A nanobody against a bacterial HicB-like antitoxin

The surface this nanobody covers consists of strands rich in glutamate, with exposed hydrophobic side chains beside them, together with neighbouring loops and one face of a helix. It belongs to a HicB-like antitoxin domain-containing protein from a bacterial toxin-antitoxin system.

Target sequence: MNYKIEIEQEEDGRYIAEIVELPGVLVYGNSQEEAILKVQALALRVLADQLEESELVENNLSLSFVTI

Starting nanobody: QVQLVESGGGVVQPGRSLRLSCAASGFLSDFDAIGWYRQAPGKQRELVARIRVRSGKINYADSVKGRFTISRDNSKNTMYLQMNSLKPEDTAVYYCAAVKTTDDPYVDAYWGQGTQVTVSS

Here is the predicted structure of the unmutated complex.
């Protein structure tokens, strides 16, 4: 499963990072690097919940994140 | 607490158009992202279109680019999805969603009940 991280700087100077394929997965960070780390962590928590709830049926899960 | 209510779904022939609406009980401008997702039977829920509220940046799934247009009317507190050139592959339950992030590591996502769109001959 390949997820794309969208990142940009907002007018107040914070960075927002989002993975649009995973609803609700967006975070702010004080740097680009912080926002990227946080959004990946949040994505992993969301995906873990989906696996436990049987929303993902893959037996061999492979994940990649690419910043764009 | 925020409630989202979708409307405008129905059964149409291929090549036709539908316009979905999502009415919100709270202000859509208070969220960080708003958008449309869809789920076909036996498939995972997938992105259709999303607006990032502050920047206005829009993202579309590749499968709908050029055919679907997301918009909003802040005076009516309503988000829209114009769906043109509908195909059988667009058949799904369509959900509107509104997302607000916090400093808390948990996600605040609000979902509507869904509206069925069926494209068939």
């Amino acid at each position: 499963m390949n997820y794309k991280i969208e990142i940009e700087q907002e007018e107040d100077g914070r960075y927002i990072a989002e993975i649009v394929e995973l609803p609700g997965v967006l975070v702010y960070g004080n740097s680009q690097e912080e926002a990227i780390l946080k959004v990946q962590a949040l994505a992993l928590r969301v995906l873990a919940d989906q696996l436990e709830e049987s929303e993902l049926v893959e037996n061999n899960l492979s994940l990649s994140f690419v910043t764009i | 607490q925020v409630q989202l209510v979708e409307s405008g779904g129905g059964v149409v022939q291929p090549g036709r158009s539908l316009r979905l609406s999502c009415a919100a009980s709270g202000f859509l401008s208070d969220f960080d992202a708003i958008g449309w997702y869809r789920q076909a039977p036996g498939k995972q829920r997938e992105l259709v279109a999303r607006i990032r509220v502050r920047s206005g940046k829009i993202n579309y799934a590749d499968s709908v680019k050029g055919r679907f247009t997301i918009s909003r009317d802040n005076s009516k507190n309503t988000m829209y999805l114009q769906m043109n050139s509908l195909k059988p592959e667009d058949t799904a339950v369509y959900y509107c969603a509104a997302v607000k992030t916090t400093d808390d590591p948990y996600v605040d996502a609000y979902w509507g009940q869904g509206t069925q769109v069926t494209v068939s001959s």

Residues are numbered sequentially along each chain, not by an antibody scheme, and every mutation is in the binder. The structures and binding effects are all predictions, so experiments might show something different.

The first variant changes asparagine 59 to glutamate in CDR2, the second of the binder's variable loops. Asn59 hydrogen bonds to target Glu6. The modelled interaction is about as strong as before. Glu59 puts a negative charge near Glu6 at no evident cost, which suggests that the original hydrogen bond contributes little.

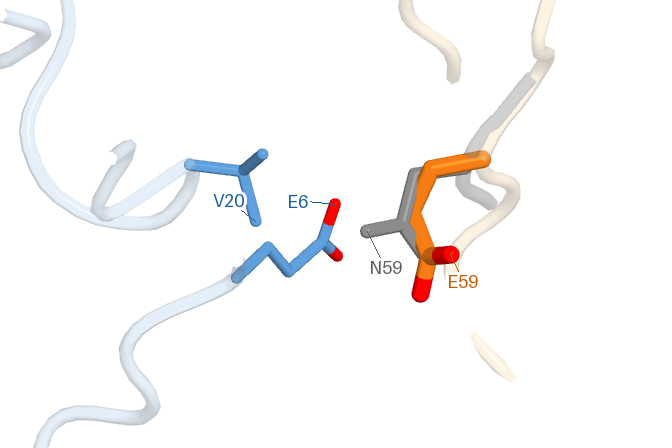
Asparagine 59 to glutamate near target Glu6 and Val20, with the old side chain gray, the new one orange and target residues blue. Throughout, dashed lines are the polar contacts of just the one model drawn; a bond that most other predictions lack is treated as absent in the text.

Arg50, also in CDR2, forms salt bridges with target Glu6 and Glu18. Mutating arginine 50 to proline leaves predicted binding essentially unchanged. Pro50 and binder Asn59 now rest against target Val20, perhaps making up for the lost charge pairs.

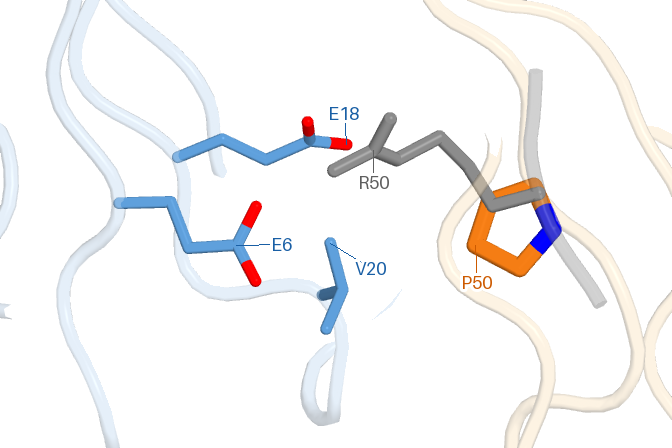
Arginine 50 to proline, with target Glu6, Glu18 and Val20.

In CDR3, valine 107 to threonine alters a side chain lying against target Gly24 and Leu42. There is no predicted gain or loss. Thr107 gives up Leu42 and hydrogen bonds to the Gly24 backbone, apparently an even trade.

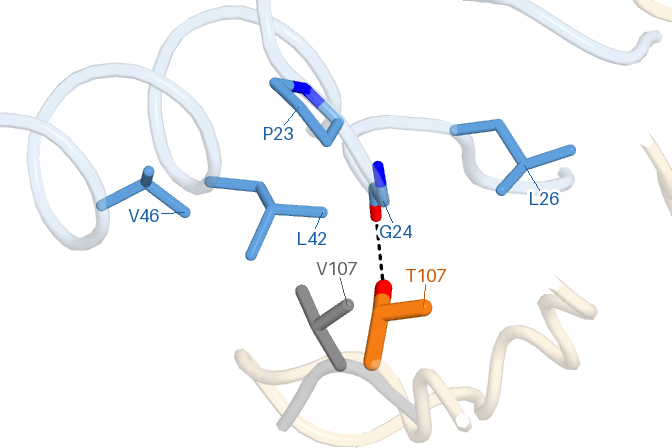
Valine 107 to threonine, with target Gly24, Leu26 and Leu42.

Thr101 in CDR3 touches target Leu26 and Tyr28 and hydrogen bonds to the Leu26 backbone. With threonine 101 to tryptophan, the modelled interaction holds level. Added contact with target Val27 may offset the missing hydrogen bond.

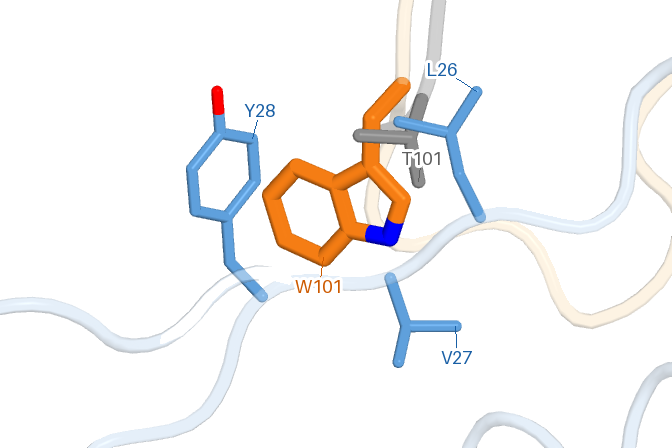
Threonine 101 to tryptophan beside target Leu26, Val27 and Tyr28.

Valine 107 to leucine lengthens the side chain that meets target Gly24 and Leu42. Predicted binding stays about the same. Leu107 finds no lasting partner, so the valine's contacts seem dispensable.

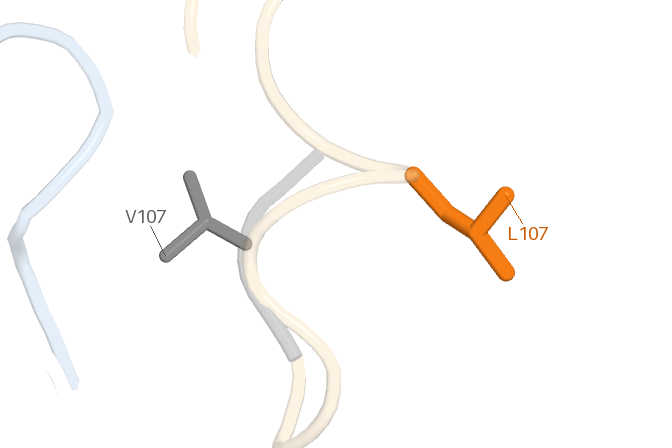
Valine 107 to leucine, with the old binder laid onto the new pose and no target residue near enough to draw.

Threonine 101 to valine removes the hydroxyl from the residue bonded to the backbone of target Leu26. The predicted effect is neutral. Val101 touches target Leu26, Val27 and Tyr28, just as tryptophan does, suggesting that size matters little here.

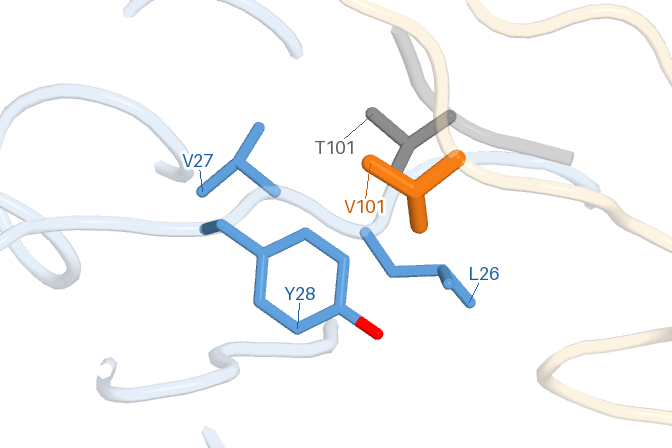
Threonine 101 to valine beside target Leu26, Val27 and Tyr28.

The next variant combines alanine 33 to tryptophan in CDR1, lysine 57 to asparagine in CDR2, and threonine 101 to valine. On the target, Ala33 grazes Glu18 and Leu26, Lys57 pairs with Glu6, and Thr101 meets Leu26 and Tyr28. The result is a large predicted loss. The binder cannot be placed reliably, so its contacts offer no explanation. Crowding by Trp33 or loss of the lysine's charge is plausible, but neither is tested alone.

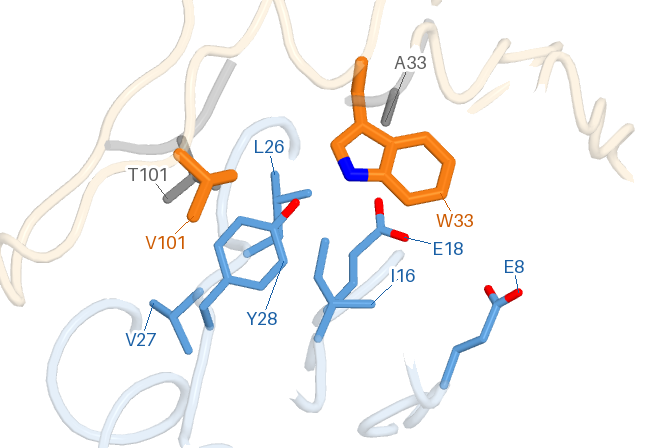
Threonine 101 to valine and alanine 33 to tryptophan, with target Glu18, Leu26 and Tyr28.

Another combination joins arginine 52 to lysine in CDR2 with valine 99 to threonine and valine 107 to leucine in CDR3. Arg52 bridges target Glu6, Glu8 and Glu18 and lies on Ile16, while the valines cover target Gly24, Leu26 and Leu42. The modelled interaction gets weaker, and the binding geometry is uncertain. Lysine may fail to span the glutamates as arginine's broad charged group does, though the other mutations could share the blame.

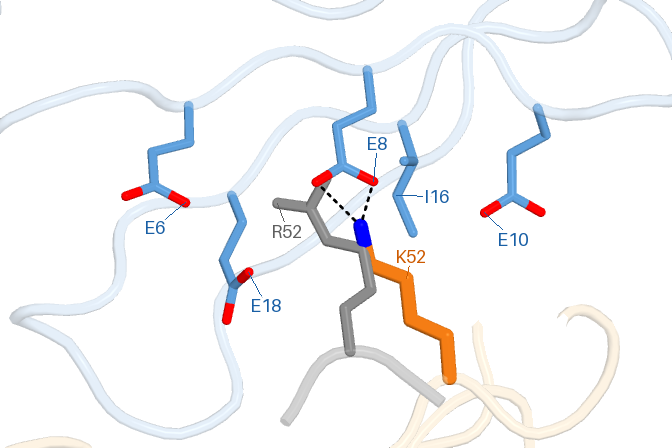
Arginine 52 to lysine among target Glu6, Glu8, Ile16 and Glu18.

Arginine 54 to methionine in CDR2 comes with proline 105 to glutamate and valine 107 to glutamine in CDR3. On the target, Arg54 bonds to Glu10 and Tyr28 but sits near the positive Arg14, the Pro105 backbone bonds to Arg45, and Val107 touches Gly24 and Leu42. Predicted binding is much the same. Met54 rests on Glu10, Glu105 forms a salt bridge with target Arg45, and Gln107 has no stable contact, so gains and losses may cancel.

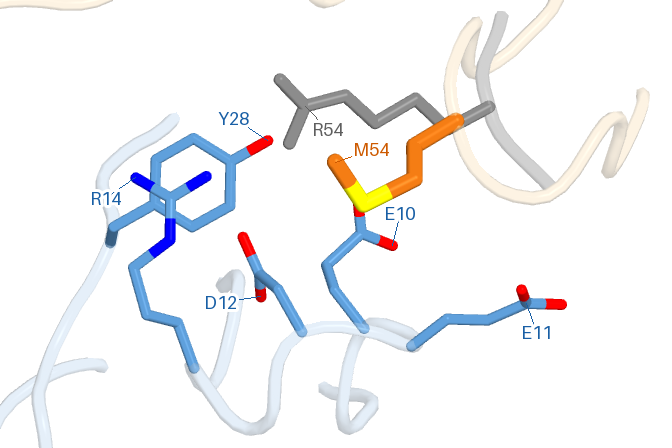
Arginine 54 to methionine near target Glu10, Arg14 and Tyr28.

Next come aspartate 32 to leucine and alanine 33 to histidine in CDR1, with asparagine 59 to arginine. Asp32 and Asn59 hydrogen bond to target Tyr28 and Glu6 respectively, and Ala33 brushes target Glu18 and Leu26. The modelled interaction shows no clear change. Leu32 meets Leu26, His33 meets Glu18, and Arg59 pairs with Glu6. Lost hydrogen bonds to Tyr28 and the Leu26 backbone may balance these additions.

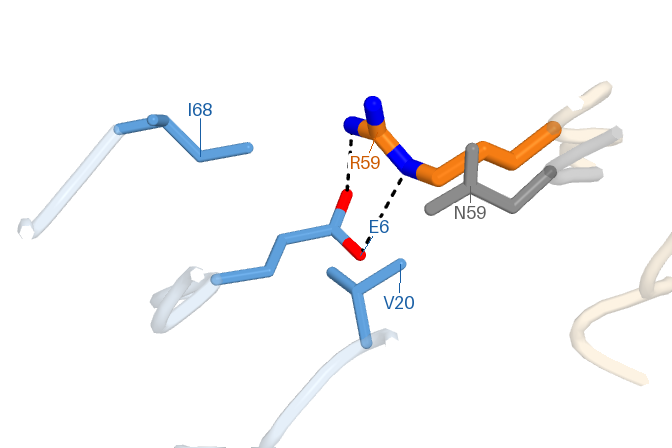
Asparagine 59 to arginine, with target Glu6, Val20 and Ile68.

Lysine 57 to arginine keeps the positive charge that pairs with target Glu6. Neither a gain nor a loss is predicted. Arg57 pairs with target Glu8 instead, probably an equivalent salt bridge.

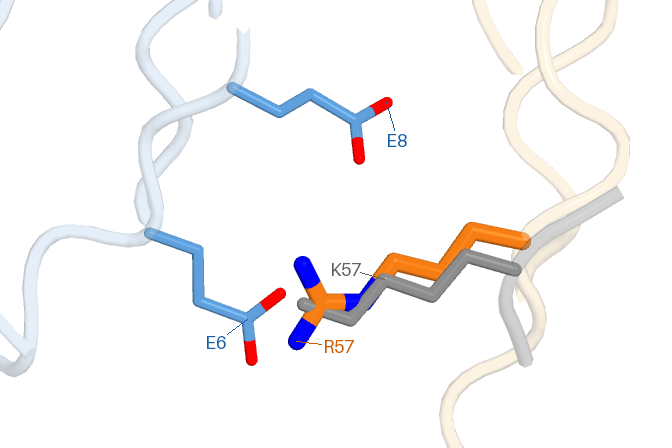
Lysine 57 to arginine near target Glu6 and Glu8.

Still on the starting design, asparagine 59 to arginine is now made alone, replacing the hydrogen bond to target Glu6. It brings a predicted gain and is carried forward as the best design so far. Arg59 forms salt bridges with target Glu6 and Glu21 and lies against Val20, which seems to outweigh its closeness to target Lys4. The CDR1 mutations evidently mask this benefit in the earlier combination.

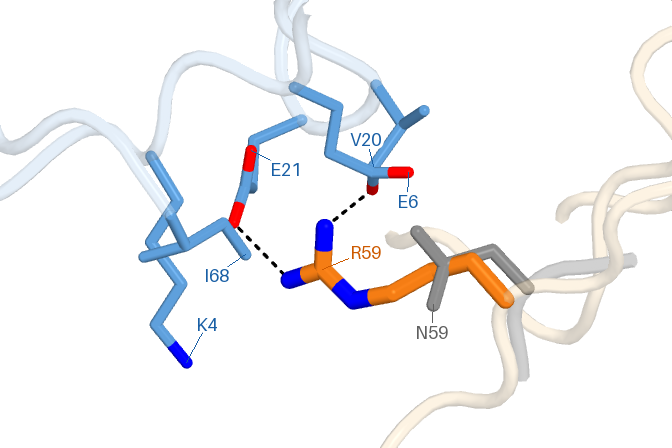
Asparagine 59 to arginine among target Lys4, Glu6, Val20 and Glu21.

On that background, a variant combines arginine 50 to histidine, arginine 54 to tyrosine and proline 105 to tryptophan. Arg50 pairs with target Glu6 and Glu18, Arg54 pairs with target Glu10, and the Pro105 backbone bonds to target Arg45. The modelled interaction gets stronger, and all three mutations are kept. The binder shifts: His50 hydrogen bonds to Glu18, Tyr54 lies on target Glu10 and Asp12 and bonds to the Asp12 backbone, and Trp105 reaches Leu37 and Lys38 on the target helix. The aromatic rings may bury more surface, but this variant cannot apportion the credit.

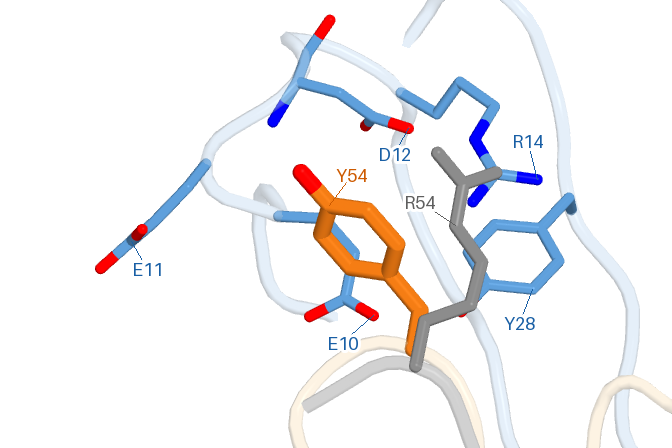
Arginine 54 to tyrosine near target Glu10, Asp12 and Arg14, with the old binder laid onto the new pose.

Tyr106 in CDR3 leans on target Arg45. Changing tyrosine 106 to histidine makes no real difference to predicted binding. His106 does not hold that contact, which therefore seems minor, and the tyrosine stays.

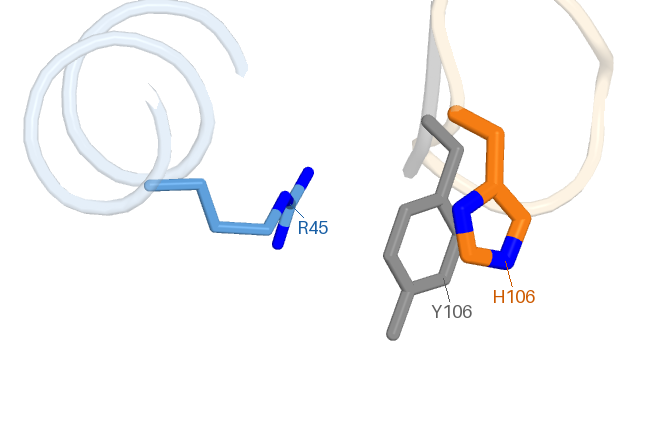
Tyrosine 106 to histidine beside target Arg45.

Histidine 50 to asparagine shrinks a residue that both touches and hydrogen bonds to target Glu18. A predicted gain follows, making this the best design so far. Asn50 keeps the hydrogen bond, and binder Arg59 now reaches Glu18 too, possibly because it has more room. At the helix, binder Trp105 adds contact with target Ala41, and the backbone of binder Asp104 bonds to target Lys38.

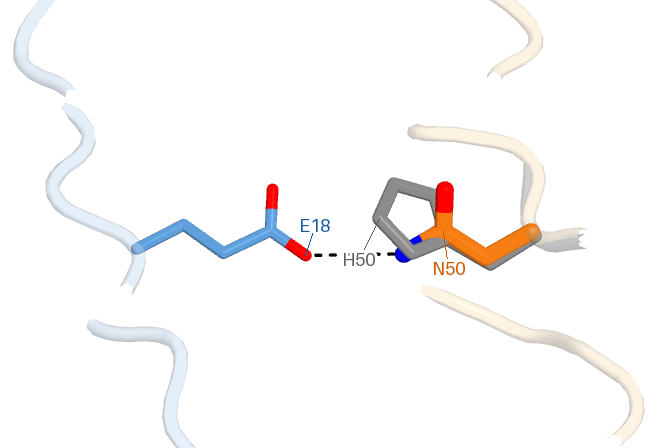
Histidine 50 to asparagine beside target Glu18.

Asparagine 50 to arginine puts the starting residue back in place of that neutral partner for target Glu18. The modelled interaction weakens, so Asn50 stays. Arg50 forms a salt bridge with Glu18 while binder Arg59 loses its own, suggesting that the arginines compete for one carboxylate.

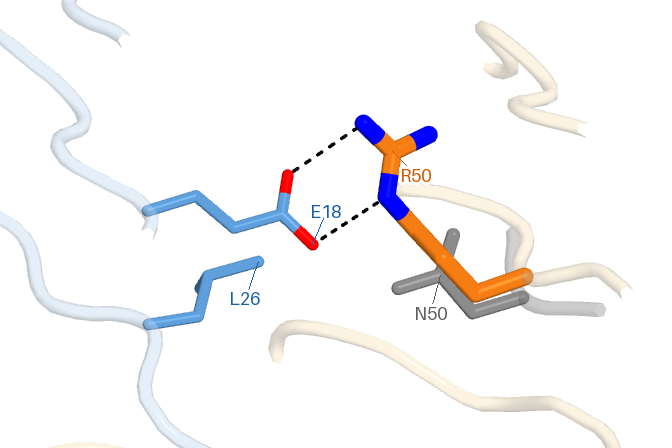
Asparagine 50 to arginine, with target Glu18 and Leu26.

Tyrosine 54 to asparagine and serine 55 to lysine in CDR2 are tried with aspartate 104 to tyrosine in CDR3. On the target, Tyr54 covers Glu10 and Asp12, Ser55 skims Glu10, and the Asp104 backbone bonds to Lys38. Together they give a predicted loss and are dropped. Lys55 bonds to the backbone of target Gln9 and Tyr104 spreads over target Val27, Lys38, Ala41 and Arg45, but Asn54 hardly reaches Glu10. Losing the Tyr54 ring, along with CDR1 contacts to target Leu26 and Tyr28, may outweigh the additions.

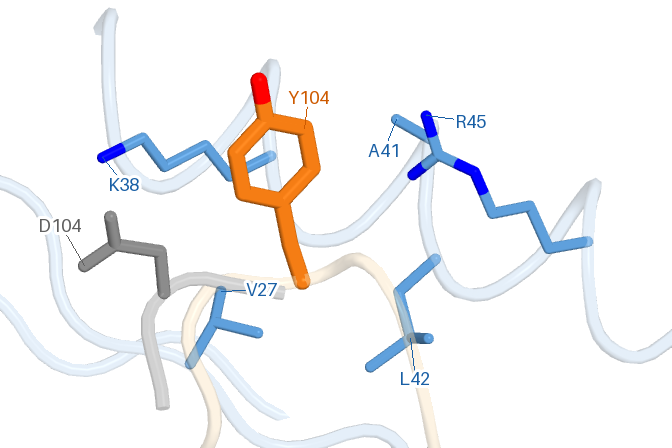
Aspartate 104 to tyrosine near target Val27, Lys38, Ala41 and Arg45, with the old binder laid onto the new pose.

Tryptophan 105 to glycine removes the side chain lying across target Leu37, Lys38 and Ala41. The modelled interaction gets weaker, and Trp105 is retained. Gly105 keeps the backbone bond to target Arg45, but binder Asp104 loses its bond to Lys38. The ring probably both covers the helix and steadies the loop.

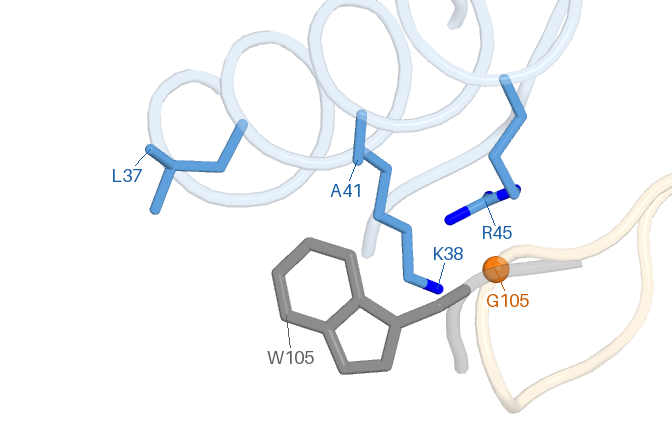
Tryptophan 105 to glycine, with target Leu37, Lys38, Ala41 and Arg45.

Arginine 59 to asparagine reverts the residue that now bridges target Glu6 and Glu18 and rests on Val20. The predicted loss is large. Asn59 only grazes Glu18, consistent with a site that rewards both reach and positive charge.

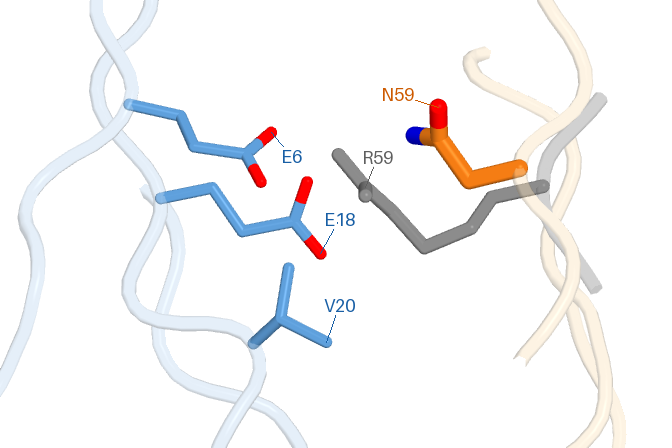
Arginine 59 to asparagine near target Glu6, Glu18 and Val20.

The best design overall carries Asn50, Tyr54, Arg59 and Trp105. It shows a large predicted gain over the start, and its interface is modelled with moderate confidence.

Final nanobody: QVQLVESGGGVVQPGRSLRLSCAASGFLSDFDAIGWYRQAPGKQRELVANIRVYSGKIRYADSVKGRFTISRDNSKNTMYLQMNSLKPEDTAVYYCAAVKTTDDWYVDAYWGQGTQVTVSS

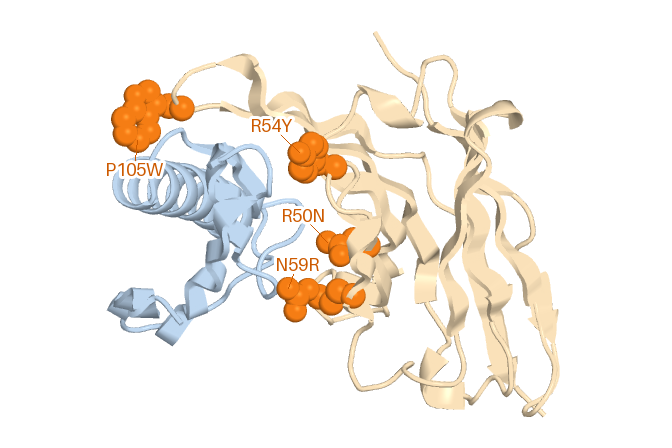
The whole final complex, with the target pale blue, the binder pale orange and side chains that differ from the start as orange spheres.

Against this target, the predictions favor well-placed positive charge over the acidic strands. The clearest case is binder Arg59, which reaches target Glu6 and Glu18 while covering Val20, and does best with a small, neutral hydrogen-bonding residue at binder position 50. They also favor a large aromatic at binder position 105, against the target helix. Binder Arg52 among the glutamates and Tyr54 on target Glu10 and Asp12 look worth keeping, although that evidence comes only from combined mutations. Framework residues Tyr37, Leu47 and Trp111 cover target Val20 and Pro23 but are untested.

Binder positions 101, 106 and 107 tolerate the single substitutions tried, without benefit. The things to avoid are a short or acidic residue at 59, a competing arginine at 50, glycine at 105 and, less certainly, a residue as bulky as tryptophan at 33.